Interviewer: What is the target?

Designer: A DUF3785 domain-containing protein from Clostridium, or possibly one domain of it. The binder is a nanobody. Every structure and binding change here is a model's prediction, not an observation.

Interviewer: The target sequence is: MIYKFKFEDKEYTLEEENLEYFANDENEELQEFDTEKVLELLSNSNEAEFQNAYYESCCSNCRAGKEEKKKVFDFLEFYFYAYGKNNKFITSSIDNQYDKKSFTRLNREGIVDKSYLVTVIVCKNCGMYSIEVEEFEL

The starting nanobody, numbered sequentially rather than by an antibody scheme, is: QVQLVESGGGLVQPGGRLRLSCAASGFFNNVKAMQWYRQSPGTERELVAAIINEGTGVDYGDSVKGRFTISRDNAKTTVYLEMNSLKPEDTATYYCSAYQNKKHYWGRGTQVTVSS

Where is the site?

Designer: On a set of target strands carrying Y54, Y79, Y81, L117 and E134, bordered by the F136 to L138 tail and a helix bearing F103 and R108.

Interviewer: Binder N29, in CDR1, hydrogen-bonds to the backbone of target Y54. Binder A33 meets target F136, and I52, in CDR2, lies against target Y79, F80, Y81 and L117. Is binding worse or better with N29V+A33Y+I52F?

Designer: Far worse, by prediction, with no reliable docked position. Two added rings may crowd the interface, and valine has no hydrogen-bonding side chain, but the effects cannot be separated.

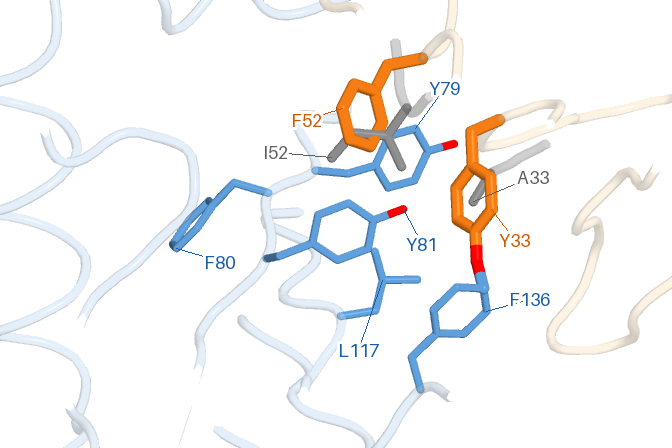
I52F and A33Y near target Y79, Y81 and F136, with old side chains gray, new ones orange and target residues blue. Here and below, any dashes link polar atoms that lie close in one sampled model; the text counts only contacts that most of the models share.

Interviewer: Binder F28 touches target E56 and V72, while binder N53 touches target F78 and bonds to the Y79 backbone. Your verdict on F28S+N53G: tighter, looser or the same?

Designer: Looser, the model says. S28 finds no lasting partner, G53 only grazes the target, and binder Y99 loses its bond to target E134. New contacts elsewhere apparently cannot repay the lost packing and hydrogen bonds.

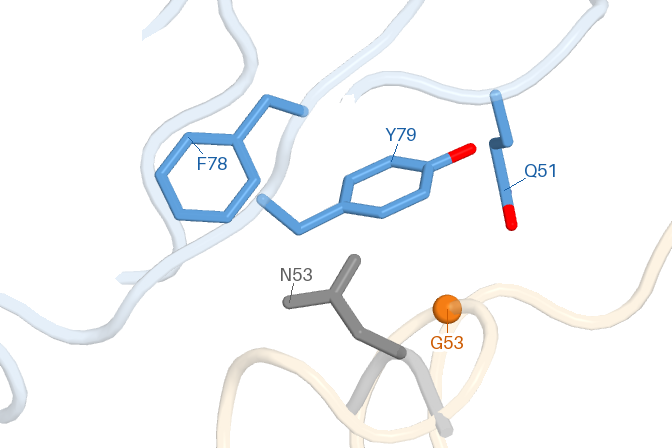
N53G beside target Q51, F78 and Y79.

Interviewer: Binder N30 bonds to the backbone of target N52. Binder Y99, in CDR3, contacts target L117, E134 and F136, hydrogen-bonding to E134. Can N30T+Y99N out-bind the running best?

Designer: No, it is predicted to fall short. T30 merely brushes target Q51, N99 keeps only F136, and binder K32 loses its salt bridge to E134. Asparagine probably lacks tyrosine's reach, though either mutation could be responsible.

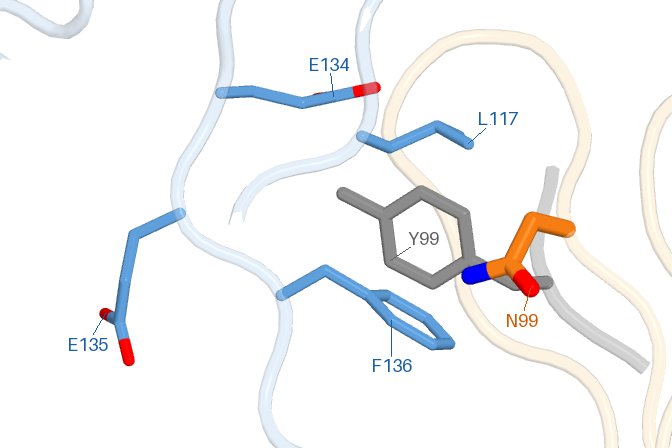
Y99N with target L117, E134 and F136.

Interviewer: Binder H104 rests against target F136. Is H104Q a gain or a loss?

Designer: Seemingly a wash in the prediction, so it is not kept. Q104 holds no consistent contact, suggesting that histidine's touch on F136 adds little here.

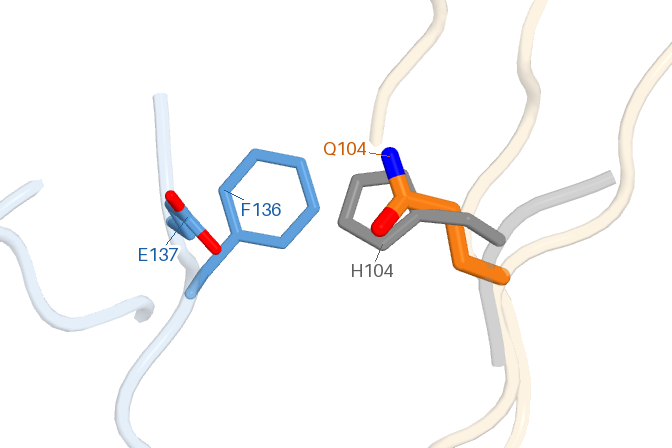
H104Q near target F136 and E137.

Interviewer: Binder A33 also meets target F136. Would ordering A33Y alone give me a better binder?

Designer: No, a much worse one is expected, and the model cannot place it with confidence. Tyrosine here is enough to do that alone, probably because the space is too tight for its ring.

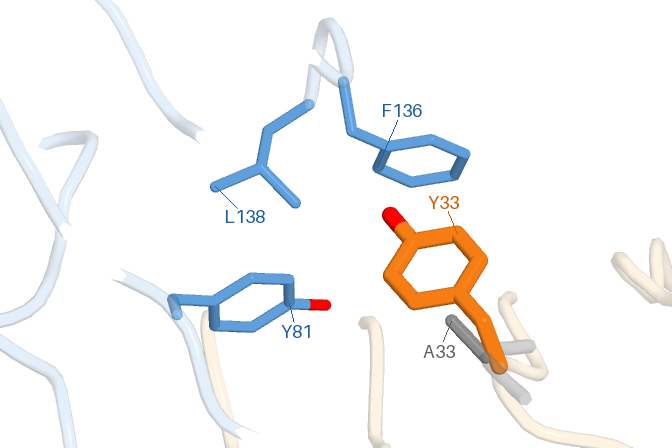
A33Y among target Y81, F136 and L138.

Interviewer: Binder Q35 skims target F136, and binder D59 touches and hydrogen-bonds to target S102 and F103. True or false: Q35R+D59Y strengthens binding.

Designer: False; predicted binding gets far weaker, with no trustworthy complex. Both replacements are bigger, and one removes a carboxylate that accepts hydrogen bonds, so crowding and lost bonding are both plausible.

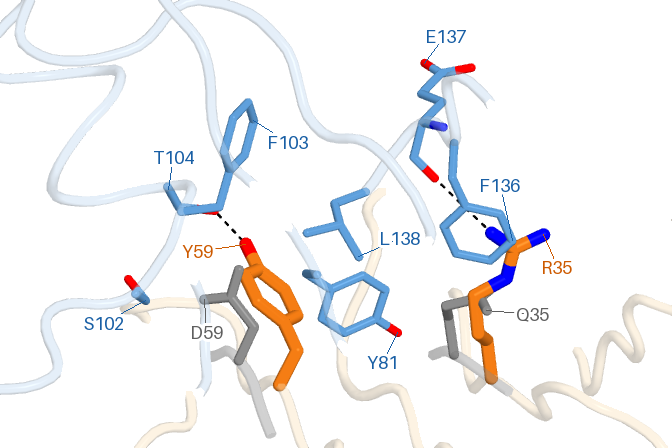
D59Y and Q35R near target S102, F103 and F136.

Interviewer: Binder K32 touches target Y79, L117 and T119 and pairs with E134. Binder F28 meets target E56 and V72, and A33 meets F136. Worse or better with F28E+K32Q+A33T?

Designer: Much worse in the model, and its placement is uncertain. Glutamine cannot form the salt bridge, and glutamate could be repelled by target E56, but no single cause is established.

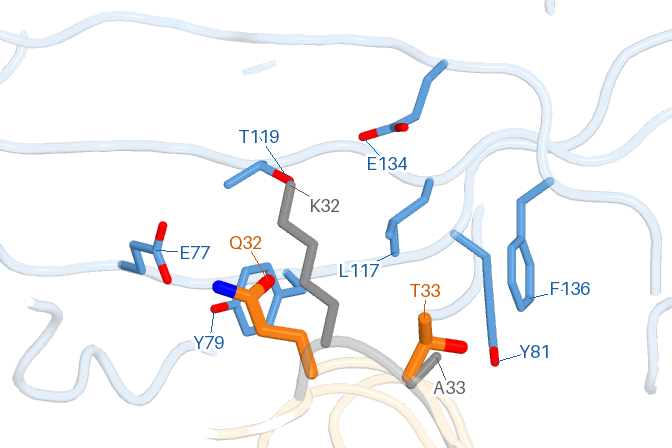
K32Q and A33T near target Y79, L117 and E134, with the mutant laid onto the earlier design's pose.

Interviewer: Binder G57, in CDR2, hardly reaches target Y81. Is G57R tighter, looser or the same?

Designer: Far looser, as computed, with no convincing binding position. A long, positively charged side chain may not suit this spot, though there are no dependable contacts to show why.

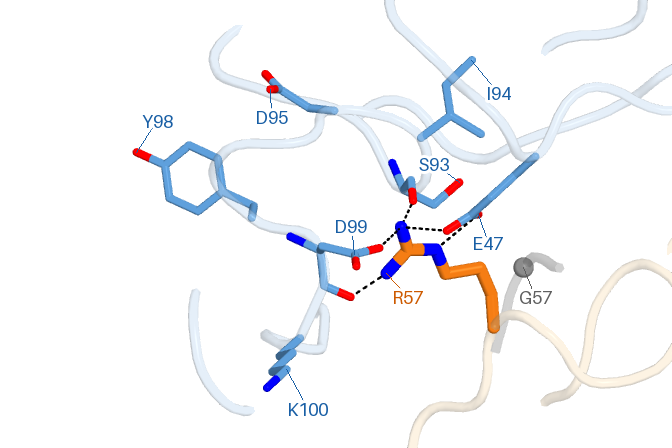
G57R with target E47, S93 and D95.

Interviewer: Binder A33 sits by target F136, and N101, in CDR3, has no stable partner. Can A33P+N101Q out-bind the running best?

Designer: Yes, it is predicted to, and it becomes the running best. P33 nestles against target Y79 and L117, which binder K32 gives up. Q101 bonds to the backbone of target Y54 and touches Y55. Proline offers compact nonpolar surface and glutamine extra reach, so either or both may help.

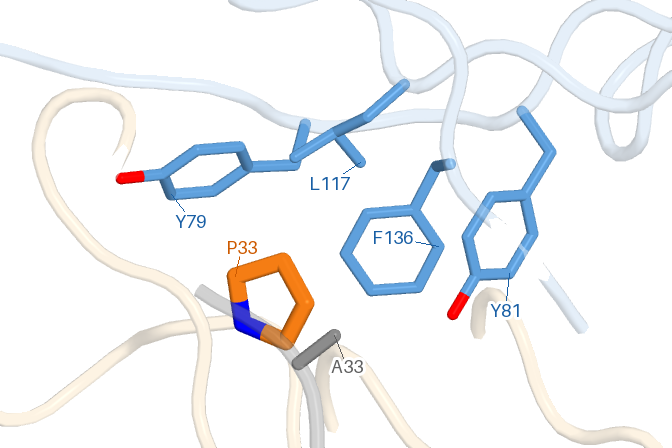
A33P with target Y79, Y81, L117 and F136.

Interviewer: Binder N29 now touches target A53 and bonds to Y54 and E77, while P33 and Q101 hold those new contacts. Gain or loss with N29W+P33F+Q101Y?

Designer: Seemingly a large loss, with no credible modelled complex. Aromatics replace two hydrogen-bonding amides and a compact proline. The ring at 33 recalls A33Y, although any of them could be responsible.

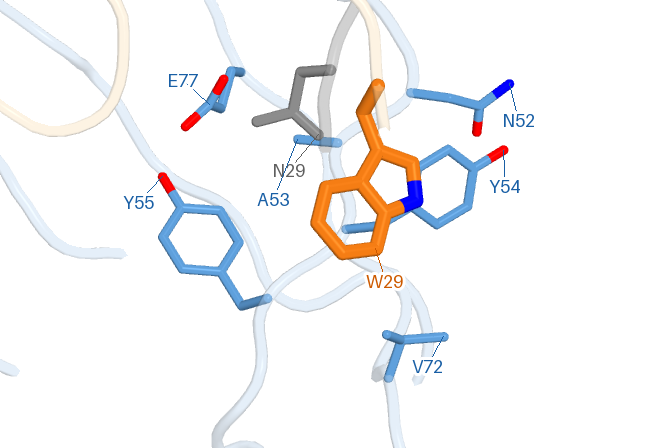
N29W near target A53, Y54 and E77.

Interviewer: Binder V31 touches target Q51, binder T56 touches E47, and binder Y99 spans L117, E134 and F136. Would V31I+T56A+Y99D give me a better binder?

Designer: No, a far worse one by prediction, with no settled position. I suspect the aspartate, which removes a ring and puts negative charge near target E134, but it is not isolated.

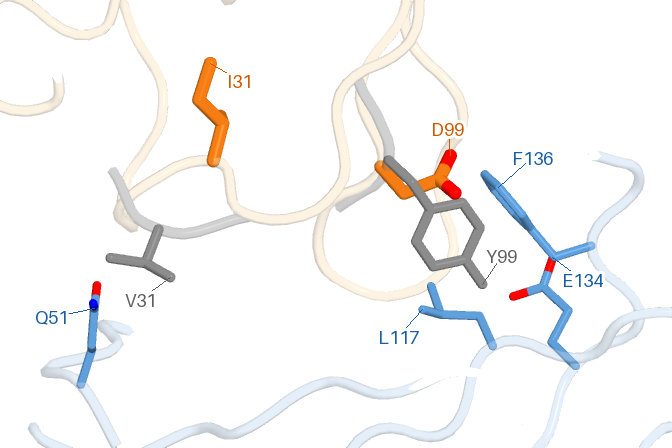
Y99D and V31I with target Q51, L117, E134 and F136.

Interviewer: In the running best, binder D59 simply leans on target S102. True or false: D59S strengthens binding.

Designer: False; computed binding is much weaker. S59 scarcely reaches target S102 and F103. So small a contact change does not explain the drop, though aspartate's charge or hydrogen-bonding ability may matter.

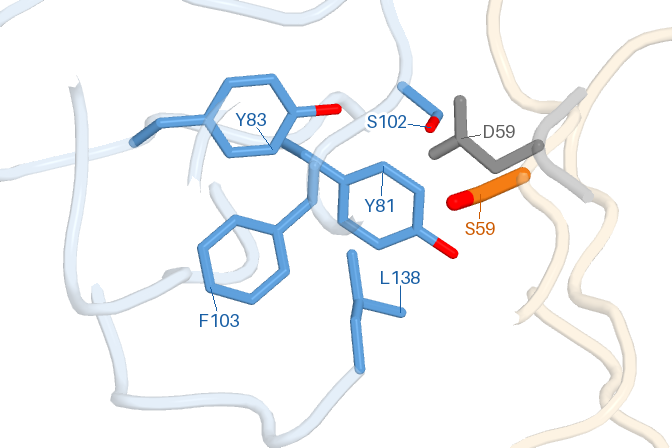
D59S beside target S102 and F103.

Interviewer: At that same contact with target S102, is D59W worse or better?

Designer: Far worse, the model says, and it cannot dock the mutant reliably. Since both a smaller and a larger residue lose, this position seems to need aspartate's particular shape and chemistry.

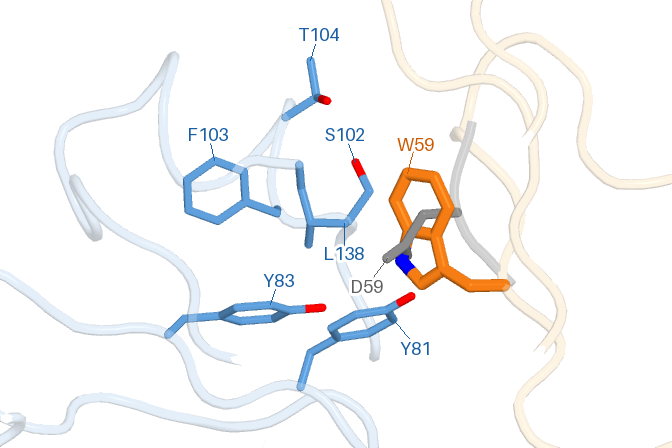
D59W near target Y81, S102, F103 and T104.

Interviewer: Binder V31 meets target Q51, Y99 covers L117, E134 and F136, and Q101 holds Y54 and Y55. Your verdict on V31P+Y99H+Q101K?

Designer: Much looser, as predicted. P31 and K101 have no steady partners, and binder P33 slips from target Y79 toward F136. H99 keeps the E134 bond and F136 but misses L117. The losses probably add up.

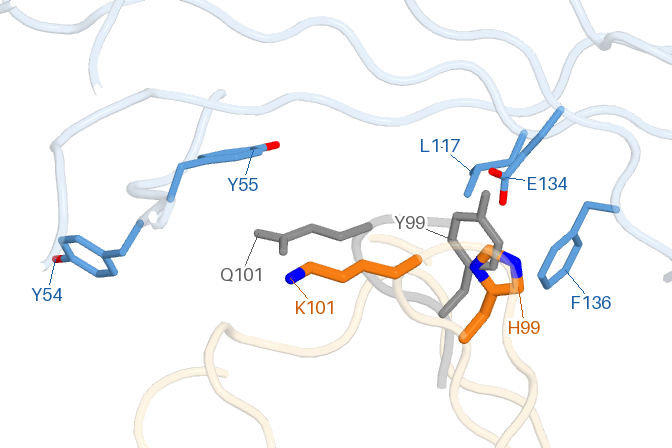
Y99H and Q101K with target Y54, Y55, L117, E134 and F136.

Interviewer: Binder F28 still lies against target E56 and V72. Can F28L out-bind the running best?

Designer: Yes, in the model it can, and it is carried forward. L28 settles against target Y54 instead. Leucine stays hydrophobic, unlike the serine and glutamate in earlier mutants, and may fit that ring better than phenylalanine does.

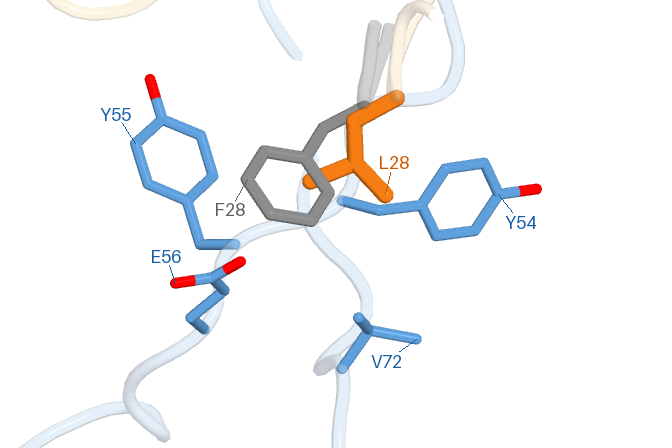
F28L among target Y54, Y55, E56 and V72.

Interviewer: Binder I52 now contacts target Y79 and Y81. Is I52L a gain or a loss?

Designer: Seemingly neither, by prediction, so isoleucine stays. L52 adds target F80, and binder L28 and N53 pick up contacts too. The two isomers probably cover this aromatic patch about equally well.

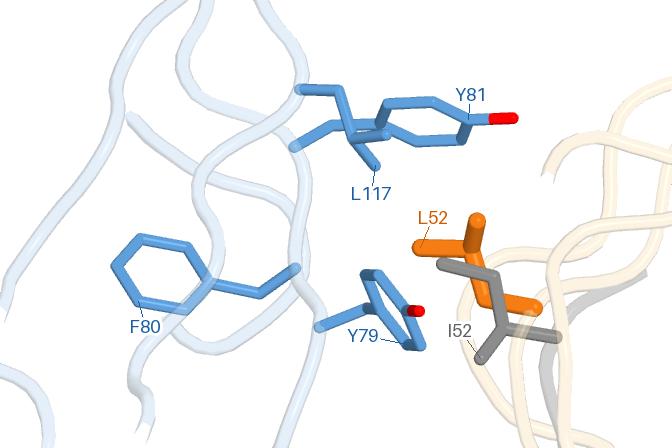
I52L against target Y79, F80, Y81 and L117.

Interviewer: Binder V31 touches target Q51, T56 now touches F78, and G57 is just within reach of Y81. Would V31N+T56S+G57Y give me a better binder?

Designer: Yes, a better one is expected, and it becomes the running best. N31 keeps target Q51, while S56 comes free. Y57 lies against target Y81 and S93 and hydrogen-bonds to Y83 and the F103 backbone. Binder N53 also bonds to the target Y79 backbone. Tyrosine is the likeliest contributor, though not isolated, and it suggests that size alone was not arginine's problem.

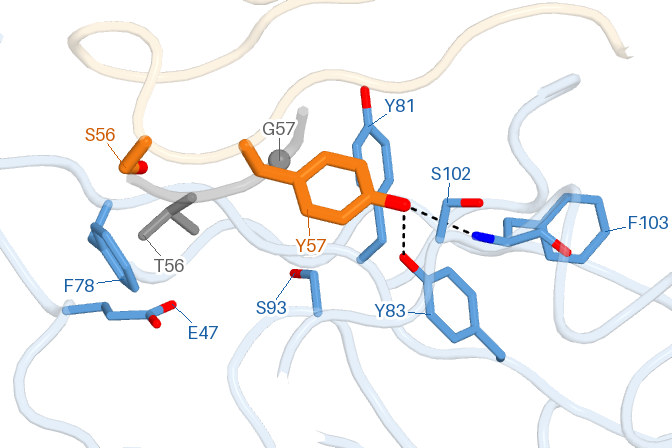
G57Y and T56S with target F78, Y81, Y83, S93 and F103.

Interviewer: Binder A50, in CDR2, grazes target Y81 and L138. Binder H104 now bonds to target E134 as well as touching F136. True or false: A50S+H104F strengthens binding.

Designer: False; predicted binding weakens. S50 remains marginal, and F104 keeps F136 but cannot hydrogen-bond to E134. That may be the cost, or the new hydroxyl may sit poorly in nonpolar surroundings.

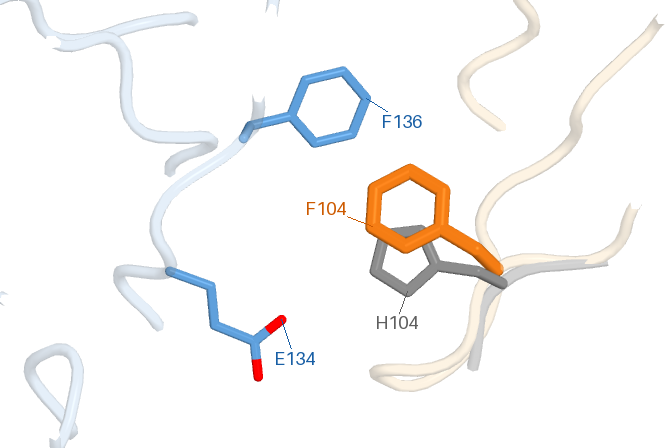
H104F beside target E134 and F136.

Interviewer: Which design is best overall?

Designer: The one carrying F28L+V31N+A33P+T56S+G57Y+N101Q, which has a confidently modelled interface and is predicted to bind far better than the start.

Its sequence is: QVQLVESGGGLVQPGGRLRLSCAASGFLNNNKPMQWYRQSPGTERELVAAIINEGSYVDYGDSVKGRFTISRDNAKTTVYLEMNSLKPEDTATYYCSAYQQKKHYWGRGTQVTVSS

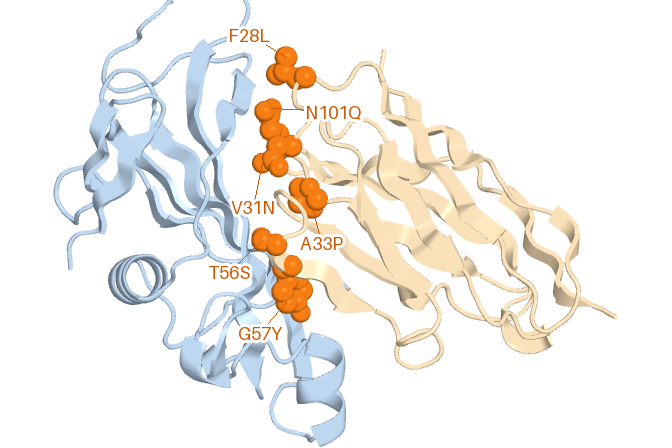
The whole final complex, with the target pale blue, the binder pale orange and side chains that differ from the start as orange spheres.

Interviewer: What does this target want from a binder?

Designer: The predictions favor compact nonpolar side chains on the target's aromatic surface: binder L28 against Y54, P33 against Y79 and L117, and isoleucine or leucine at 52 against Y79 to Y81. They favor tyrosines that both pack and hydrogen-bond, with binder Y57 by target Y81 and Y83, and Y99 by L117, E134 and F136.

Amides at binder 29, 53 and 101 suit the target's exposed backbone. Binder D59, which finally bonds to target F103 and T104, is best kept. At the rim, binder D62 and R45 form salt bridges with target R108 and E137.

The predictions argue against an aromatic ring at binder 33, arginine at 57, and serine or tryptophan at 59. Replacing Y99 or making 28 polar also looks unfavorable, though that evidence comes only from combined mutations.